# Designing a minibinder against a dienelactone hydrolase domain

The target is a dienelactone hydrolase domain-containing protein from Alphaproteobacteria.

Target sequence: MTHIVLFHSILGLRPIEKQIAAQFEAAGHTVILPDLFGGQTAENYENAFAMRREINNDTIMKRATSAVDAAPATAILSGVSFGAALVGEFWSSRPQMPGALLFAGITEWMTPRRSEVKISAHIAKPDPFDDEDYFENWVNAADGPQIELYRYENAGHYFLDPSLPDYDAEAASLCMQRAKAFLAQF

Starting binder sequence: MKLSKSEKKEKREKRSEELKKIFVKAFIEMVESGLLPISNDDGIDSMSTQTILAMMRKYRLYVI

The predicted pose of the binder on its target:
Amino acid sequence: MTHIVLFHSILGLRPIEKQIAAQFEAAGHTVILPDLFGGQTAENYENAFAMRREINNDTIMKRATSAVDAAPATAILSGVSFGAALVGEFWSSRPQMPGALLFAGITEWMTPRRSEVKISAHIAKPDPFDDEDYFENWVNAADGPQIELYRYENAGHYFLDPSLPDYDAEAASLCMQRAKAFLAQF
Amino acid sequence: MKLSKSEKKEKREKRSEELKKIFVKAFIEMVESGLLPISNDDGIDSMSTQTILAMMRKYRLYVI
């Protein structure tokens, strides 16, 4: 069993992130679930972006860094969309990180390339942000991490969250099953 | 009421396009506000959506 740092989406730390953490804890893992927005949340993406612009980026990075520093050197880093991108900011400073677990987004941390790192990524198809060629190139980068990219057709961007129009119960159930199987490797 | 496969696909595609517009608008506003280290000398709101999405991938911490 392992330690996980889970970064929330741009909507803030909402019940769905706590539910994901609770499922991982029920599987025997320890989850650090930082509140990067200091209690602020949004119900939709328009309000989320308005909220995000008012939060200093240095404050977000300090909160994220404090959470990562509280975790063992071998912790798995995990994140949702915005939080998935944030995982990559710790790539070079966490050389002992054995894996990453990404939902609804990816990151740009391909340097230095570390082929021993395992990544599990779970992305709706289509994705509103990254096109299909981008995902293909990301997965196939030479000497990079061992990436398992799962695509969820007929599901919305944040299909895990039942409070959003994106939600898809079958995709959410399959995604969590796969995420737990991934975490069980560590 | 269950949606057909075709109706579910259409709902997913419509939602994806709605989110794309929201994300692109948010990014443009950040560039115009000077919140990102990106020059706006060429007028970002006149650029193609595909060009803007490529820029957004570089700055995904701020807009995703």

Every structure here is a computed model of the binder with its target, and every outcome is a prediction drawn from those models rather than a measurement.

## R57K

What happens when lysine replaces Arg57 in the binder's second helix?

The replacement is predicted to be deleterious, so the starting design remains the parent. Arginine forms salt bridges with the target's Asp130 and Asp131 and lies against Phe129 and Tyr134. Lysine keeps Asp130 and Tyr134 and hydrogen-bonds to the Phe129 backbone, but loses Asp131. Positive charge alone apparently cannot substitute for arginine's broad guanidinium group.

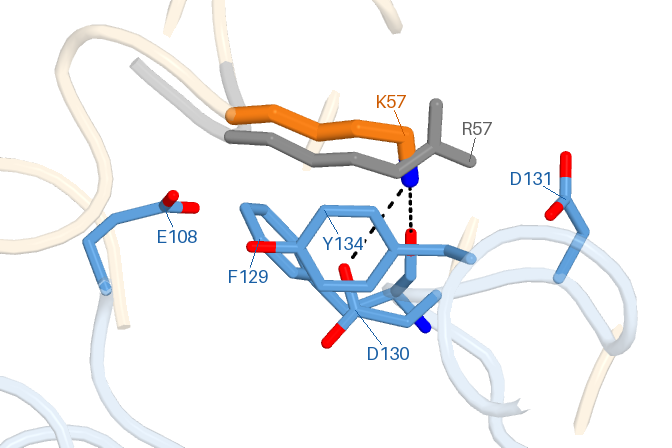
R57K near target Phe129, Asp130, Asp131 and Tyr134, with the old side chain gray, the new one orange and target residues blue. Each close-up shows one of several predicted models, with close polar atoms joined by dashes; only those that persist from model to model count as bonds in the text.

## R12I

How does the binder fare with isoleucine in place of Arg12, in its first helix?

By the model it is more likely to bind, and it becomes the parent. Arginine touches the target's Lys125, Pro126, Asn154 and Ala155, with a hydrogen bond to the Lys125 backbone. Isoleucine gives up Lys125 and Pro126 and settles against Asn154, Ala155 and Gly156. A compact nonpolar side chain may fit this loop better than a long, flexible, charged one.

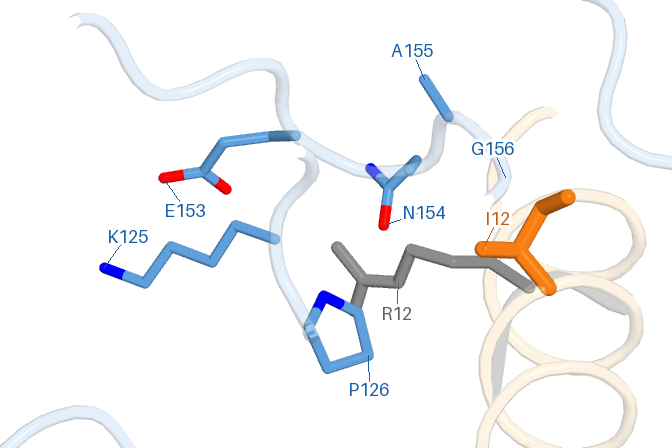
R12I beside target Lys125, Pro126, Asn154, Ala155 and Gly156.

## R57Y

What does tyrosine do at binder position 57?

A weaker binder is expected, and the parent stays. Tyrosine rests against the target's Asp130 and Tyr134 and hydrogen-bonds to the Asp131 backbone, but cannot make arginine's salt bridge with Asp130. The new contacts probably fail to make up for that pairing.

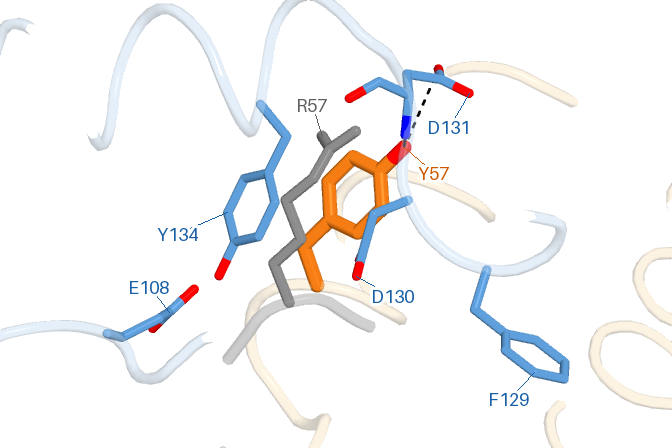
R57Y among target Asp130, Asp131 and Tyr134.

## R60H and Y62V

What follows when Arg60 becomes histidine and Tyr62 becomes valine in the binder's tail?

Together they are predicted to be deleterious, and neither is kept. Histidine retains contact with the target's Ala85, but loses Phe129 and arginine's salt bridges to Glu108 and Asp130. Valine finds no lasting partner, whereas tyrosine touches target Asn57. Either loss could matter, and this step cannot separate them.

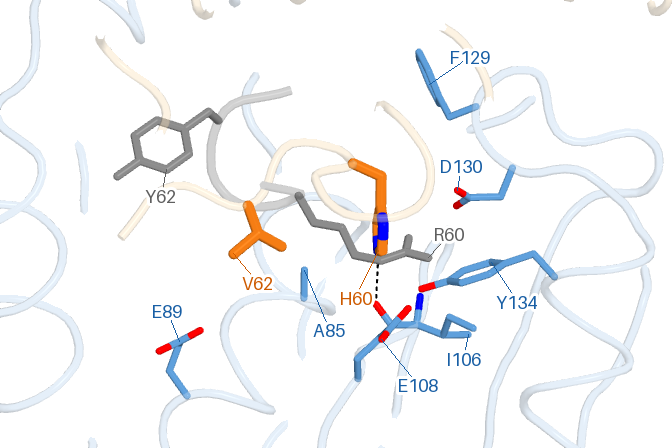
R60H and Y62V with target Ala85, Glu108, Phe129 and Asp130.

## L61K

How does lysine compare with Leu61, also in the binder's tail?

The replacement is predicted to be neutral and is not carried forward. Leucine contacts the target's Ala85, Leu86 and Glu89, and its backbone hydrogen-bonds to Arg52. Lysine keeps only Glu89, now with a salt bridge. The added charge pairing may roughly offset the lost contacts.

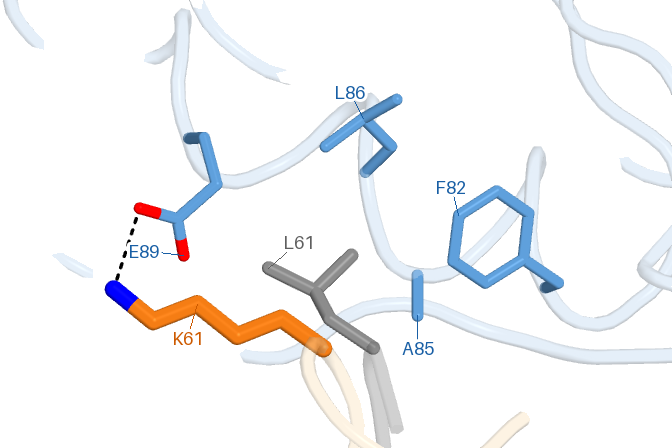
L61K near target Phe82, Ala85, Leu86 and Glu89.

## N40D

What is the effect of aspartate in place of Asn40, in the loop between the binder's helices?

The model makes this variant less likely to bind, so asparagine stays. Neither residue holds a steady contact with the target. The replacement adds a negative charge, but the contacts do not explain the result.

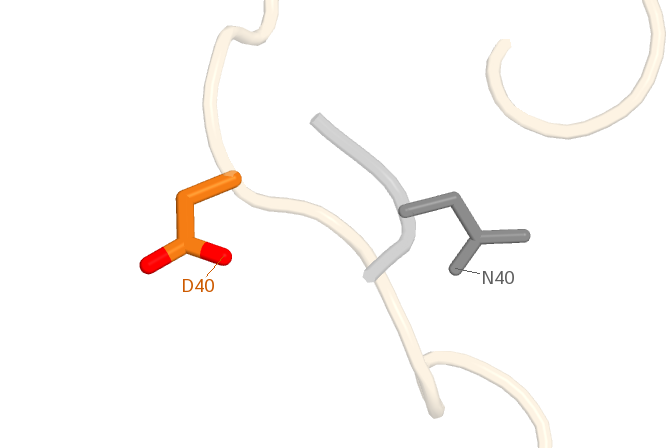
N40D, with the old binder overlaid on the new pose and no target residue near enough to draw.

## R15K and L35I

What comes of pairing lysine at binder position 15, in the first helix, with isoleucine at loop position 35?

The variant is expected to be a weaker binder and is set aside. Arg15 forms a salt bridge with the target's Asp166, while lysine only grazes Pro165. Both leucine and isoleucine lie against target Arg53. The missing salt bridge is a plausible cause, though neither replacement is tested alone.

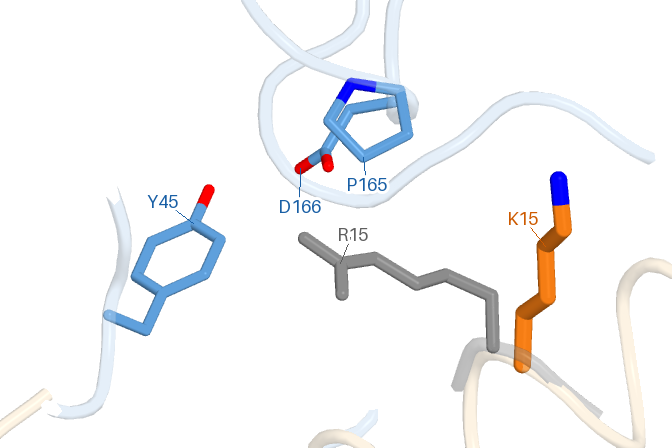
R15K beside target Tyr45, Pro165 and Asp166.

## R57Q

How does glutamine serve in place of the binder's Arg57?

It is predicted to be deleterious, leaving the parent unchanged. Glutamine still touches the target's Tyr134, but the salt bridge to Asp130 disappears. A neutral amide seems a poor substitute for arginine beside this acidic loop.

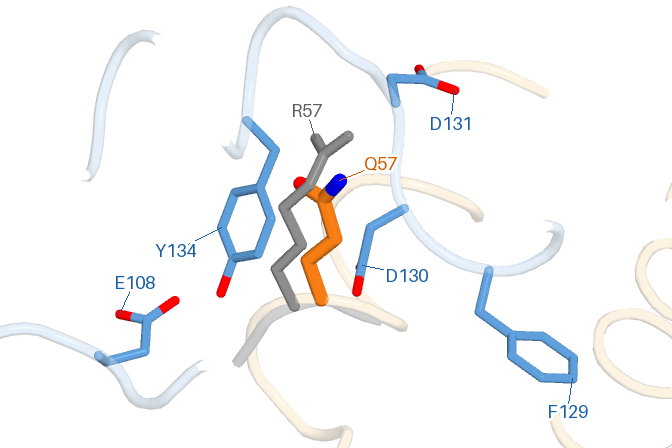
R57Q near target Asp130, Asp131 and Tyr134.

## Q50R

What if Gln50, in the binder's second helix, becomes arginine?

This design is expected to be a stronger binder and takes over as the parent. Glutamine hardly reaches the target's Asp131, whereas arginine forms salt bridges with both Asp131 and Asp133. Its length and charge appear to suit this acidic patch. The binder also shifts, pairing its Lys25 with target Glu46 and bringing its Leu19 onto target Phe129, so the benefit may extend beyond the local contacts.

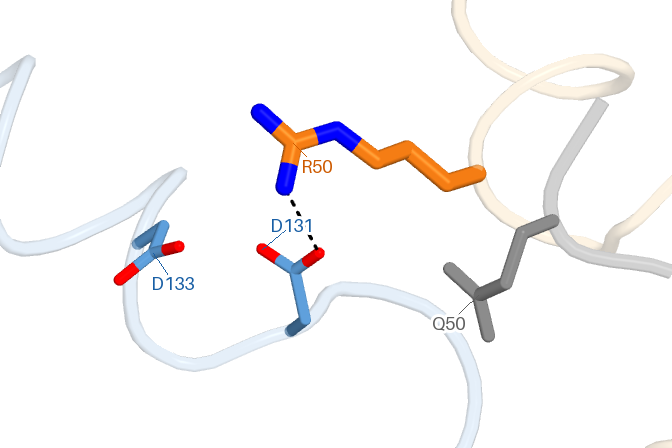
Q50R with target Asp131 and Asp133, the old binder overlaid on the new pose.

## R57F

Where does phenylalanine at binder position 57 leave the design?

It is far less likely to bind, by the model, and arginine is retained. The ring lies against the target's Asp130 and Tyr134 but offers neither a salt bridge nor a side-chain hydrogen bond. The pose shifts, and binder Thr49 and Leu53 lose target Phe129. Placing a nonpolar ring beside a carboxylate is probably costly.

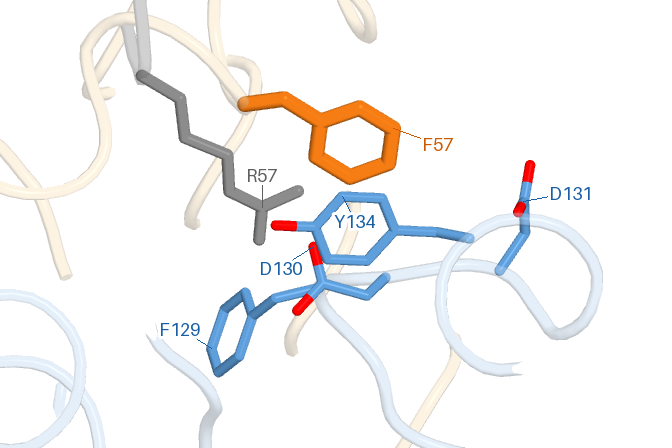
R57F near target Phe129, Asp130 and Tyr134, the old binder overlaid on the new pose.

## I12R

What happens when the binder's Ile12 returns to arginine, now with Arg50 present?

The reversal is predicted to be strongly deleterious, so isoleucine stays. Arginine keeps contact with the target's Asn154 and Ala155 and adds hydrogen bonds to the backbones of Asn154, Pro165 and Tyr167. However, the binder moves, separating its Ser16 from target Pro128 and its Leu19 from target Phe129. The extra hydrogen bonds may come at the expense of the whole helix's fit.

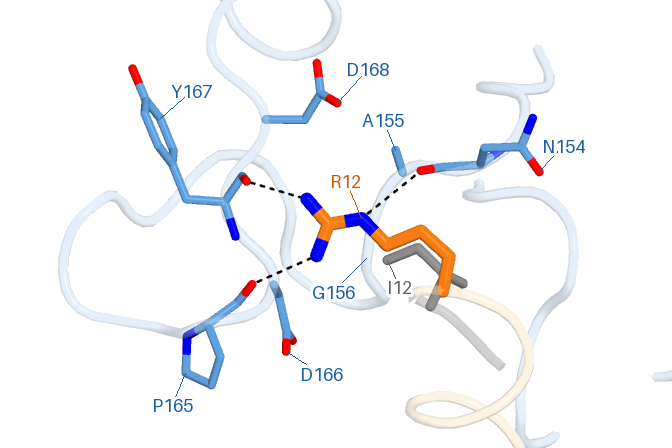
I12R among target Asn154, Ala155, Pro165 and Tyr167.

## R15Y and E29I

How do tyrosine at position 15 and isoleucine at position 29 affect the binder through its first helix?

The pair is expected to give a weaker binder and is dropped. Tyrosine touches the target's Pro165 and Asp166, making a hydrogen bond to Asp166 where arginine has a salt bridge. Isoleucine stays against target Arg53 without glutamate's salt bridge. The pose shifts too. Lost charge pairing at either site could be responsible.

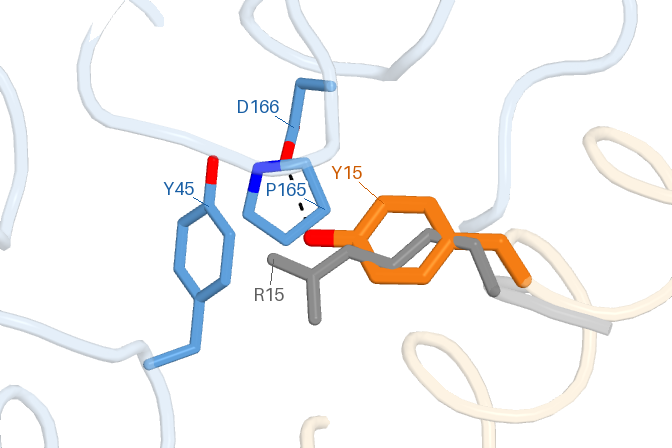
R15Y beside target Tyr45, Pro165 and Asp166.

## M30F and L61Y

What results from phenylalanine at position 30 of the binder's first helix, together with tyrosine at tail position 61?

The combination is predicted to be beneficial, and both replacements enter the parent. Methionine touches the target's Arg53, while phenylalanine reaches Phe49 as well. Leu61 only brushes target Arg52 by this stage; tyrosine hydrogen-bonds to it and lies against both Arg52 and Asn57. The rings plausibly cover this target surface more fully, but neither can be credited alone.

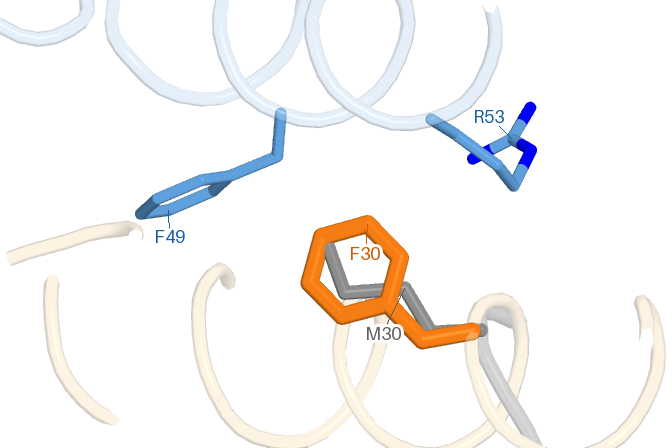
M30F with target Phe49 and Arg53.

## S16N and T49S

What do asparagine at position 16 and serine at position 49 do, one in each binder helix?

They make binding less likely, by the model, and the parent stands. Asparagine preserves Ser16's contact with the target's Pro128 and adds a hydrogen bond to the Pro126 backbone. Ser49, lacking threonine's methyl group, loses target Phe129. As the pose shifts, binder Leu19 leaves target Pro128 and Phe129. Looser packing on this loop may explain the outcome, whichever replacement causes it.

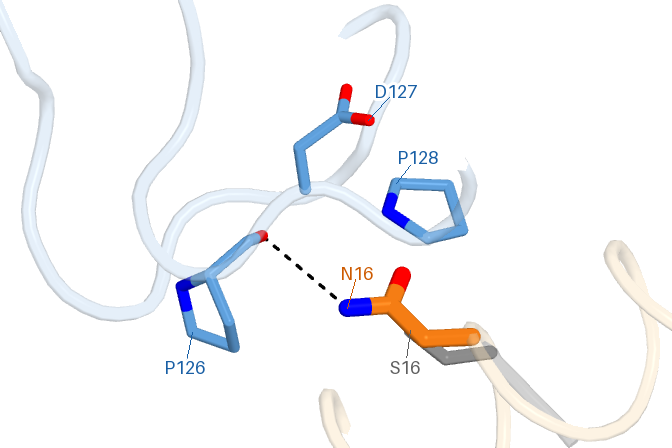
S16N near target Pro126, Asp127 and Pro128.

## R15Q

How does the design respond when glutamine replaces the binder's Arg15?

A much weaker binder is expected, and the replacement is discarded. Arginine lies against the target's Pro165 and pairs with Asp166. Glutamine makes only a hydrogen bond to the Pro165 backbone, and the binder shifts. This step isolates position 15 and supports the inference that its salt bridge matters, since the lysine and tyrosine variants lack it too.

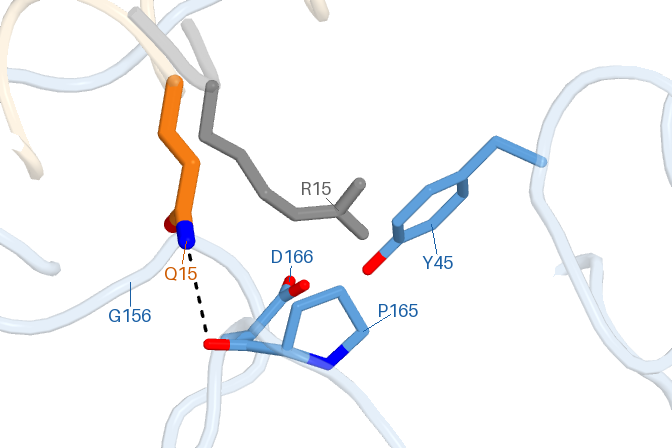
R15Q beside target Tyr45, Gly156, Pro165 and Asp166.

## L35K

What is the effect of lysine in place of Leu35, in the binder's connecting loop?

The change is predicted to be deleterious, so leucine remains. Both side chains touch the target's Arg53, but lysine brings a like charge beside it, which may be repulsive. Elsewhere, binder Ser33 loses target Arg53, and binder Arg57 loses target Asp130 and Tyr134.

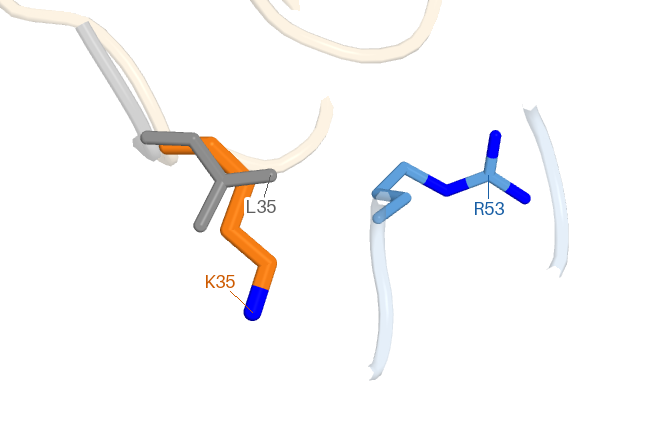
L35K next to target Arg53.

## R12I, M30F, Q50R and L61Y together

The best design carries these four replacements. By the model it is far more likely to bind than the starting design, and its interface is predicted with confidence.

Final binder sequence: MKLSKSEKKEKIEKRSEELKKIFVKAFIEFVESGLLPISNDDGIDSMSTRTILAMMRKYRYYVI

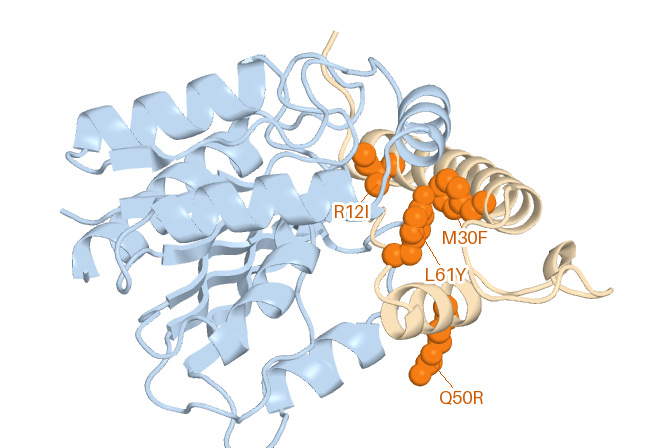
The whole final complex, with the target pale blue, the binder pale orange and side chains that differ from the start as orange spheres.

## What this target wants from a binder

The predictions favor arginines facing the target's aspartates: binder Arg15 with Asp166, Arg50 with Asp131, and Arg57 with Asp130. Every alternative tried at position 57 fares worse, even lysine, as does every variant that changes position 15.

They also favor nonpolar packing along the first helix. Binder Ile12 sits on target Asn154 and Ala155, while binder Leu19, Ile22, Phe23 and Phe30 cover a surface that includes target Tyr45, Phe49, Pro128 and Phe129. Aromatic residues at binder positions 30 and 61 are supported as a pair. In the tail, binder Arg60 and Tyr62 seem worth keeping, although their partners vary between models; in the final complex both reach target Glu89 and Trp109.

The models argue against arginine at binder position 12, lysine at 35 and, for reasons the contacts leave open, aspartate at 40. An added hydrogen bond is no assurance of stronger predicted binding, especially when it comes with a lost salt bridge or looser packing on the target's Pro128 and Phe129.